# Reading a minibinder's interface with a bacterial nucleoid-associated protein

A glycine sits partway along a helix of the bacterial nucleoid-associated protein F4139_07870. With no side chain, it leaves an opening among leucines and methionines, and our 65-residue minibinder lies across it.

Target: MTTNIQQLMKMGQQLQNRIKELQDSLQTEELVASSGGGMVTARVTGKGDLKSVTIDREVIDPEDPEMLEDLVVAAVAEAQKRARDFSEERMRGAAGGLPVNLPGLF

Starting binder: SITPIDMLEIEARTLFRLAMKALRQKAREEGLTRGEYRRIERPIEQHHRALMRLVQQLYDDANNQ

All structures and outcomes here are computed, and none has been tested at the bench.

The binder sets two helices against the target's helix around that glycine, Gly12, and also reaches the target's Lys47 and Met91. Every mutation is in the binder, and each mutant is built on and compared with the template, the best design so far.

## Lysine 21 to glutamine, histidine 47 to glutamine

Problem: Before I order this mutant, does it hurt predicted binding?

Solution: No, it helps, and both mutations enter the template. Binder Gln47, in the second helix, keeps histidine's contacts with target Met9 and Gly12 and adds a hydrogen bond to the Met9 backbone. Position 21 has no lasting contact either way. The flexible amide at 47 is a plausible cause, though it is not tested alone.

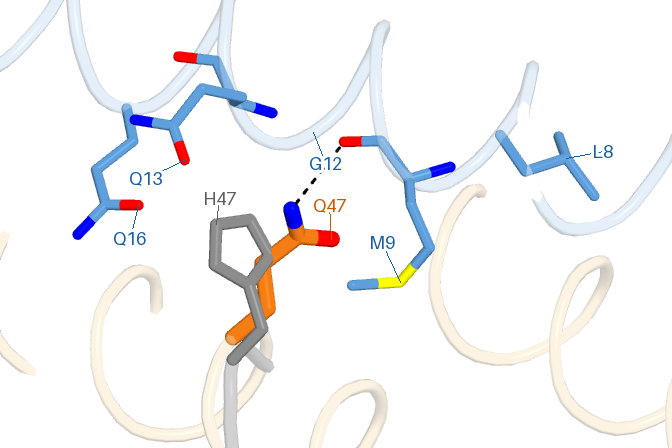
Histidine 47 to glutamine near target Met9 and Gly12, with the old side chain gray, the new orange and the target's residues blue. Dashes in these pictures mark polar contacts in a single prediction; only those that persist from model to model count as bonds in the text.

## Leucine 8 to asparagine, alanine 12 to serine

Problem: How does this pair compare with the template in predicted affinity?

Solution: It falls far short, with no reliable bound arrangement. In the template's first helix, Leu8 rests against target Ile19 and Ala95, while Ala12 only grazes target Leu15. Both replacements are polar and probably suit this greasy patch poorly.

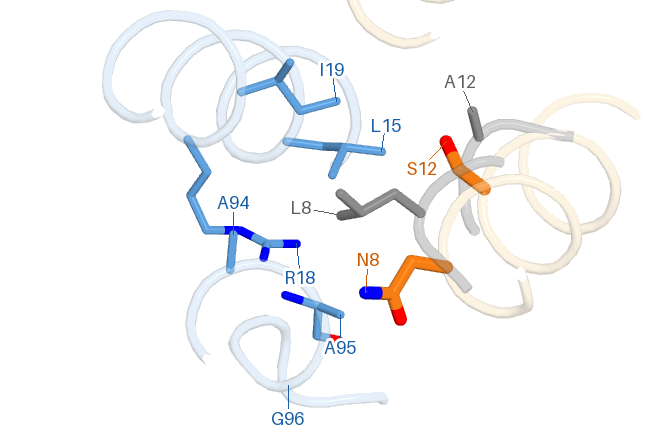
Leucine 8 to asparagine and alanine 12 to serine, overlaid on the template's pose near target Leu15, Ile19 and Ala95.

## Methionine 7 to isoleucine, leucine 8 to phenylalanine

Problem: What is the predicted consequence for binding?

Solution: Improvement. Both mutations join the template. Binder Phe8 keeps target Ile19 and Ala95 and adds Leu15, Leu22 and Ala94, suggesting that the ring fills a hydrophobic hollow more fully. Binder Ile7 keeps target Ala95 and gains Phe106. Meanwhile, binder Glu11 trades its salt bridge with target Arg18 for backbone hydrogen bonds to Gly96 and Gly97. Either mutation, or both, could be responsible.

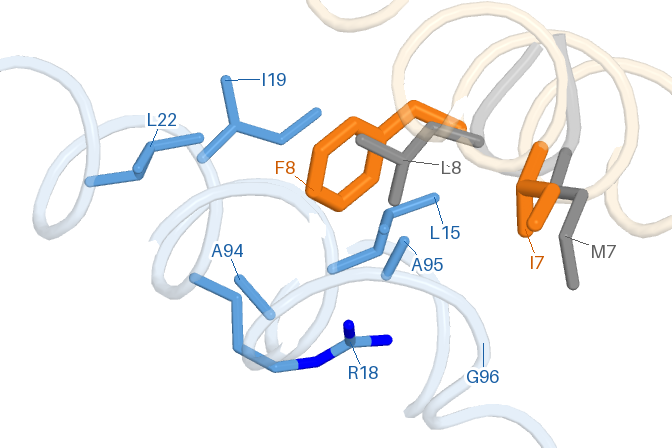
Leucine 8 to phenylalanine and methionine 7 to isoleucine near target Ile19, Leu22 and Ala95.

## Leucine 18 to valine, glutamine 57 to asparagine

Problem: Could these mutations cost the binder some grip?

Solution: No, the predicted grip holds, and the template stays. Binder Val18 still meets target Leu8 but no longer reaches Leu102 or Pro103, so those loop contacts seem dispensable. Position 57 skims target Gln23 with either amide.

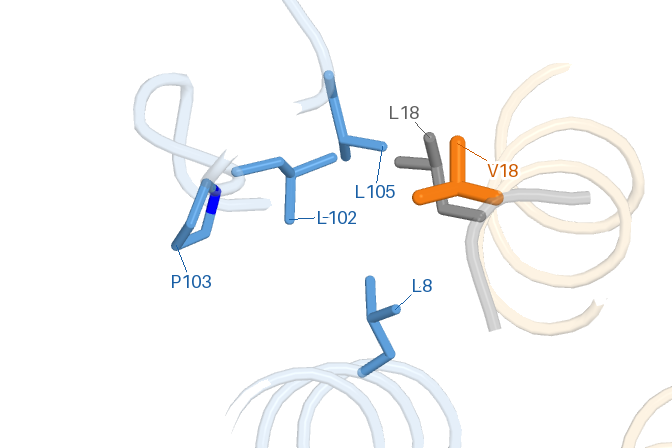
Leucine 18 to valine near target Leu8, Leu102 and Pro103.

## Proline 4 to glutamine, leucine 15 to methionine

Problem: True or false: this mutant no longer binds as well as the template.

Solution: True, it is predicted to bind less well. Binder Gln4 keeps proline's partners, target Met91 and Arg92. Binder Met15 adds target Leu8 to Met11 and Leu98, and binder Glu11 regains its salt bridge to target Arg18. These contacts do not explain the decline.

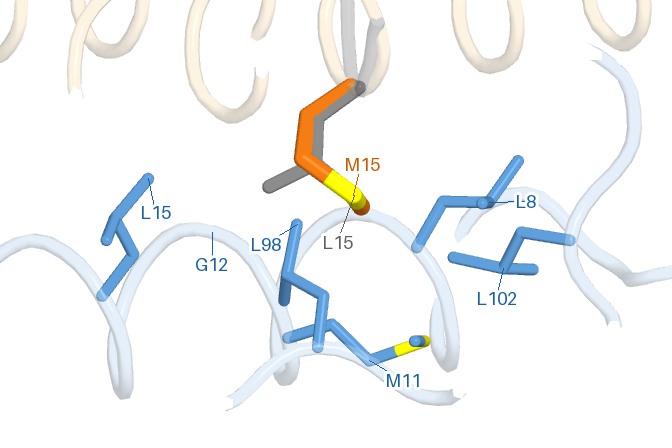
Leucine 15 to methionine near target Leu8, Met11 and Leu98.

## Proline 4 to glutamine, leucine 18 to phenylalanine

Problem: Does this pair give the target a stronger partner?

Solution: No, a weaker one in the model. Binder Gln4 now also touches target Ala95, while binder Phe18 keeps target Leu8 and Leu102 but loses Pro103. The valine mutant lost that contact harmlessly, so it is an unlikely explanation.

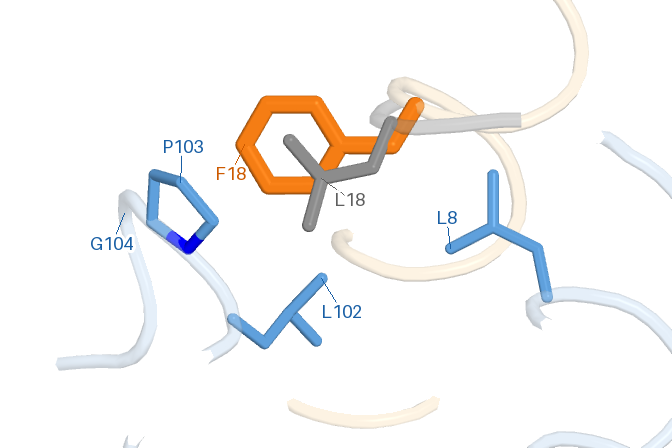
Leucine 18 to phenylalanine near target Leu8, Leu102 and Pro103.

## Proline 4 to glutamine, leucine 54 to isoleucine

Problem: Before these go on the order sheet, do they harm binding?

Solution: Yes, predicted binding suffers. Binder Ile54 meets target Gln16, Ile19 and Lys20 as leucine did, Gln4 keeps target Met91 and Arg92, and the salt bridge to target Arg18 returns. Suspicion falls on the recurring loss of binder Pro4, whose rigid ring may steady the start of the first helix.

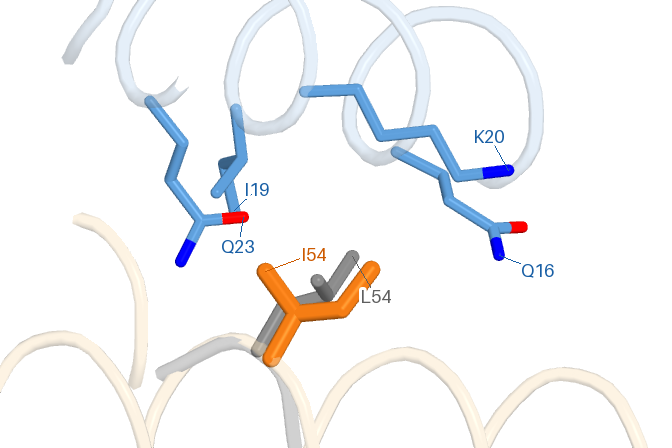
Leucine 54 to isoleucine near target Gln16, Ile19 and Lys20.

## Alanine 22 to glutamine, glutamate 29 to lysine

Problem: Where does this mutant's predicted affinity stand against the template's?

Solution: It matches closely and is not adopted. Binder position 22 touches target Ile5 with either side chain, so there appears to be room. The charge reversal at 29 involves no persistent target contact.

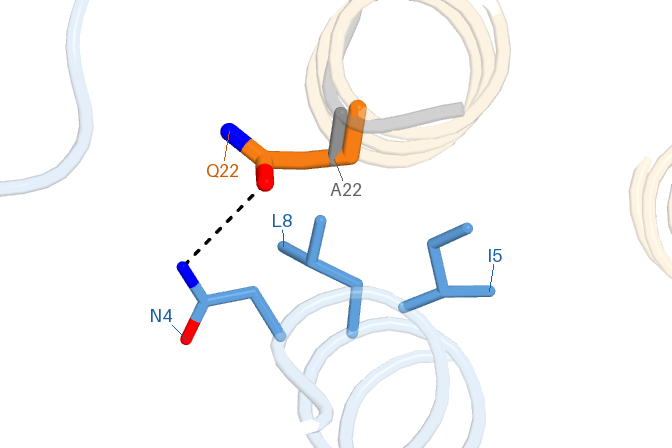
Alanine 22 to glutamine near target Ile5.

## Proline 4 to arginine, glutamate 29 to lysine

Problem: What verdict describes the expected effect on binding?

Solution: Decline. Binder Arg4 keeps target Met91 but loses Arg92, perhaps through repulsion between like charges. Binder Lys29 again makes no contact and was just tolerated in another pair, which points once more to the missing proline.

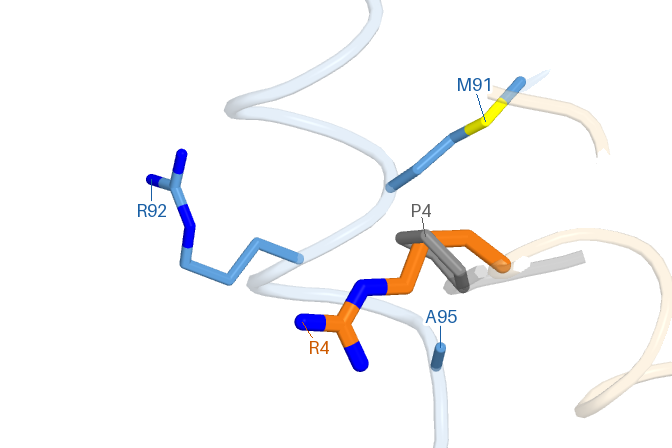
Proline 4 to arginine near target Met91 and Arg92.

## Leucine 23 to phenylalanine, glutamine 47 to leucine

Problem: Might this pair loosen the binder's hold?

Solution: Yes, the predicted hold loosens sharply, and no dependable pose emerges. The template's Leu23 touches target Ile5, and its Gln47 bonds to the target's Met9 backbone. A leucine side chain cannot make that hydrogen bond, though this mutant alone cannot separate the two mutations.

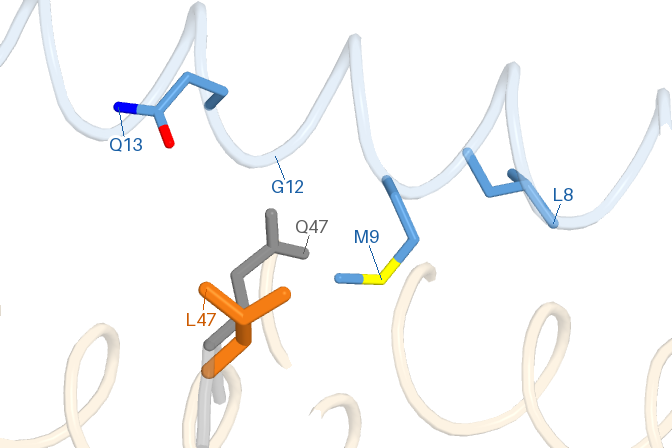
Glutamine 47 to leucine, overlaid on the template's pose near target Met9 and Gly12.

## Lysine 26 to valine, leucine 51 to phenylalanine

Problem: True or false: these mutations leave the binder weaker than the template.

Solution: True, far weaker by prediction, and the model cannot place it with confidence. Binder Leu51 lies against target Leu15 and Gln16, where a ring may be too bulky. Binder Lys26 only brushes target Ile5, but valine favors helices less and could also contribute.

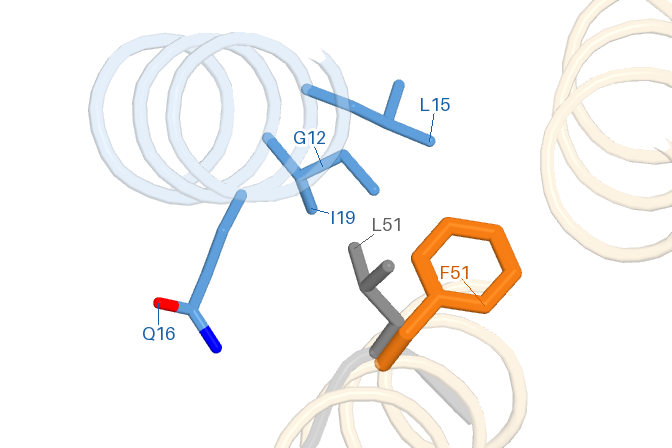
Leucine 51 to phenylalanine, overlaid on the template's pose near target Leu15 and Gln16.

## Isoleucine 40 to leucine, glutamine 65 to phenylalanine

Problem: Is this mutant a stronger partner for the target?

Solution: No, the model finds it equivalent, so the template stands. Binder Leu40 loses touch with target Ile5. At the binder's tip, Phe65 gives up backbone hydrogen bonds to target Gly46 and Lys47 and instead lies against Lys47, Gly48, Ala83 and Arg84. The new packing may offset the losses.

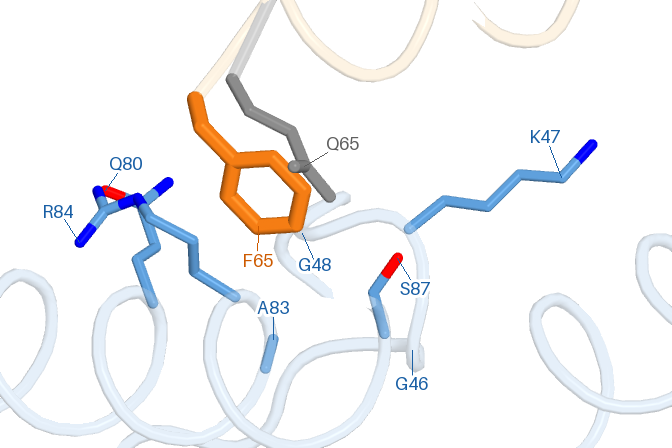
Glutamine 65 to phenylalanine near target Lys47, Gly48, Ala83 and Arg84.

## Alanine 19 to serine, leucine 58 to tyrosine

Problem: If I order this pair, should I expect binding to suffer?

Solution: Yes, predicted binding suffers badly. Binder Leu58 nestles against target Ile19, Leu22 and Gln23, whereas tyrosine abandons them for Met91. Binder Ser19 scarcely reaches target Leu8, and the first helix loses contacts with target Met91, Pro103 and Leu105. An oversized ring may be shifting the binder, though the polar serine could share the blame.

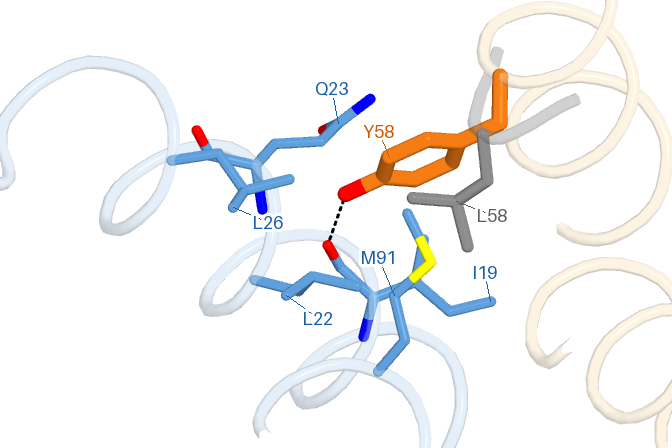
Leucine 58 to tyrosine near target Ile19, Leu22 and Met91.

## Leucine 23 to serine, glutamine 47 to glutamate

Problem: How does the computed affinity measure up to the template's?

Solution: It is about level, and neither mutation is kept. Binder Ser23 hardly reaches target Ile5, and binder Ile40 loses it. Binder Glu47 stays against target Met9 and Gly12, with a backbone hydrogen bond to Gln13 instead of Met9. Polarity here may matter more than the exact partner.

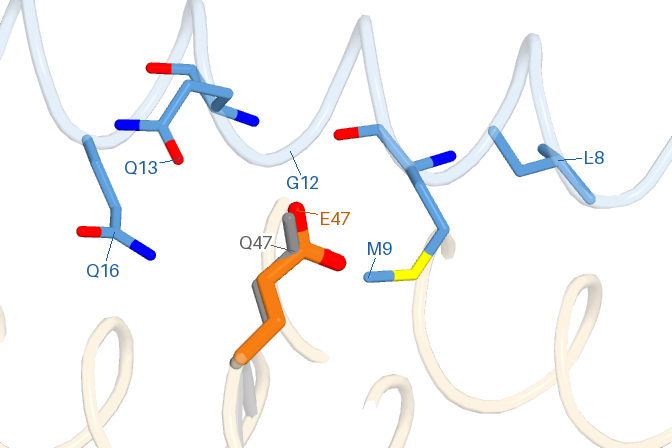
Glutamine 47 to glutamate near target Met9, Gly12 and Gln13.

## Proline 4 to tryptophan, threonine 14 to tryptophan

Problem: What happens to modelled binding?

Solution: Decline. Binder Trp4 adds target Ala95 to Met91 and Arg92, while binder position 14 swaps target Leu105 for Leu102. However, binder Ile7 loses target Ala95, and binder Glu11 loses target Gly96. The large rings may displace their neighbors, and the proline is gone again.

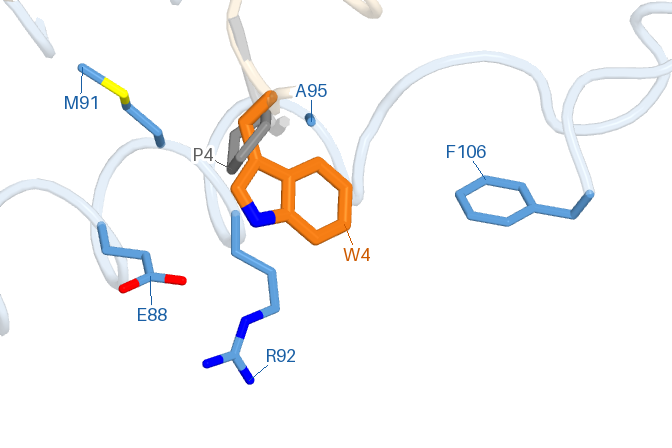
Proline 4 to tryptophan near target Met91, Arg92 and Ala95.

## Glutamine 25 to glutamate, isoleucine 40 to valine

Problem: Could this combination weaken the grip?

Solution: No, the predicted grip stays as before, as does the template. Binder Val40 is smaller but still reaches target Ile5, and position 25 has no regular partner on the target.

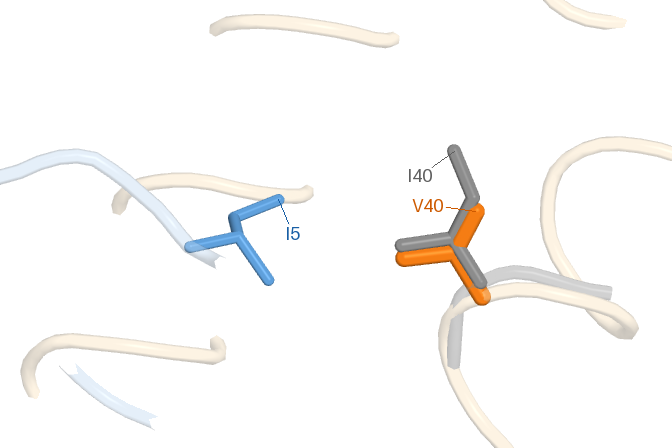
Isoleucine 40 to valine near target Ile5.

## Glutamate 11 to asparagine, alanine 19 to methionine

Problem: True or false: this mutant binds less well than the template.

Solution: False; it is predicted to bind about as well, and is not adopted. Binder Glu11 bonds to the backbone of target Gly96, Gly97 and Leu98, while asparagine bonds to that of Val100. Binder Met19 adds target Met9 to Leu8. Binder Phe8 exchanges target Leu15 for Leu98, and binder Thr14 and Leu15 lose their loop contacts. The glycine-rich loop seems adaptable.

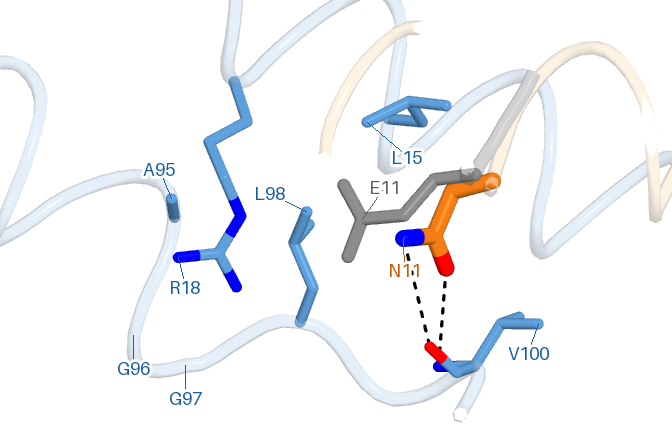
Glutamate 11 to asparagine near target Gly96, Leu98 and Val100.

## Isoleucine 7 to valine, asparagine 63 to aspartate

Problem: Would the target find a stronger partner here?

Solution: No, an equivalent one by prediction, so the template remains. Binder Val7 keeps target Ala95 and Phe106, and binder Ile10 now also touches Phe106. A smaller branched side chain apparently suffices. Position 63 stays out of steady contact.

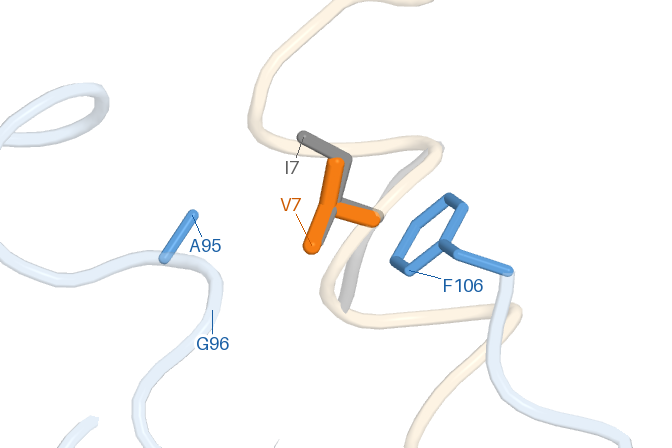
Isoleucine 7 to valine near target Ala95 and Phe106.

## Leucine 23 to phenylalanine, glutamine 25 to tyrosine

Problem: Before I order these, do they hurt predicted binding?

Solution: No, they are essentially neutral and are not kept. Binder Phe23 only grazes target Ile5, binder Ile40 loses it, and position 25 remains unengaged. Since Phe23 is tolerated here, leucine at 47 is the likelier cause of that earlier pair's collapse.

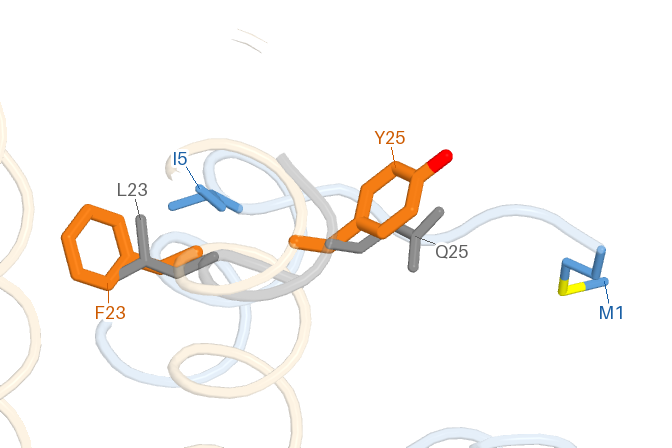
Leucine 23 to phenylalanine and glutamine 25 to tyrosine, with target Met1 and Ile5.

## What the target asks of a binder

The best design carries methionine 7 to isoleucine, leucine 8 to phenylalanine, lysine 21 to glutamine and histidine 47 to glutamine. It is predicted to bind far better than the starting design, with a confidently modelled interface.

Final binder: SITPIDIFEIEARTLFRLAMQALRQKAREEGLTRGEYRRIERPIEQQHRALMRLVQQLYDDANNQ

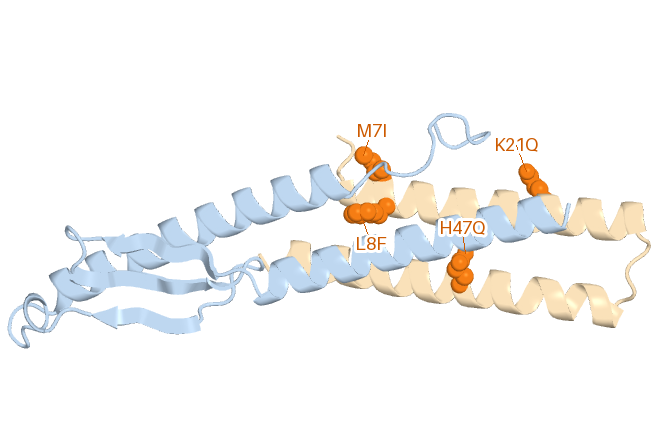
The final complex, with the target pale blue, the binder pale orange and the mutated side chains as orange spheres.

On the binder's first helix, the predictions favor phenylalanine at 8, in the hollow lined by target Leu15, Ile19, Leu22, Ala94 and Ala95, with isoleucine or valine beside it at 7. They favor proline at 4, since every mutant lacking it fares worse, and accept glutamate or asparagine at 11 to bond with the target's loop backbone.

On the second helix, they favor glutamine or glutamate at 47, over target Gly12, and leucines at 51, 54 and 58 along the target's helix. Binder positions 22, 23 and 40, around target Ile5, are forgiving, as is the tip at 65.

The predictions argue against a polar residue at binder position 8, leucine at 47 and aromatic rings at 51 or 58, although each of these warnings rests on a paired mutation.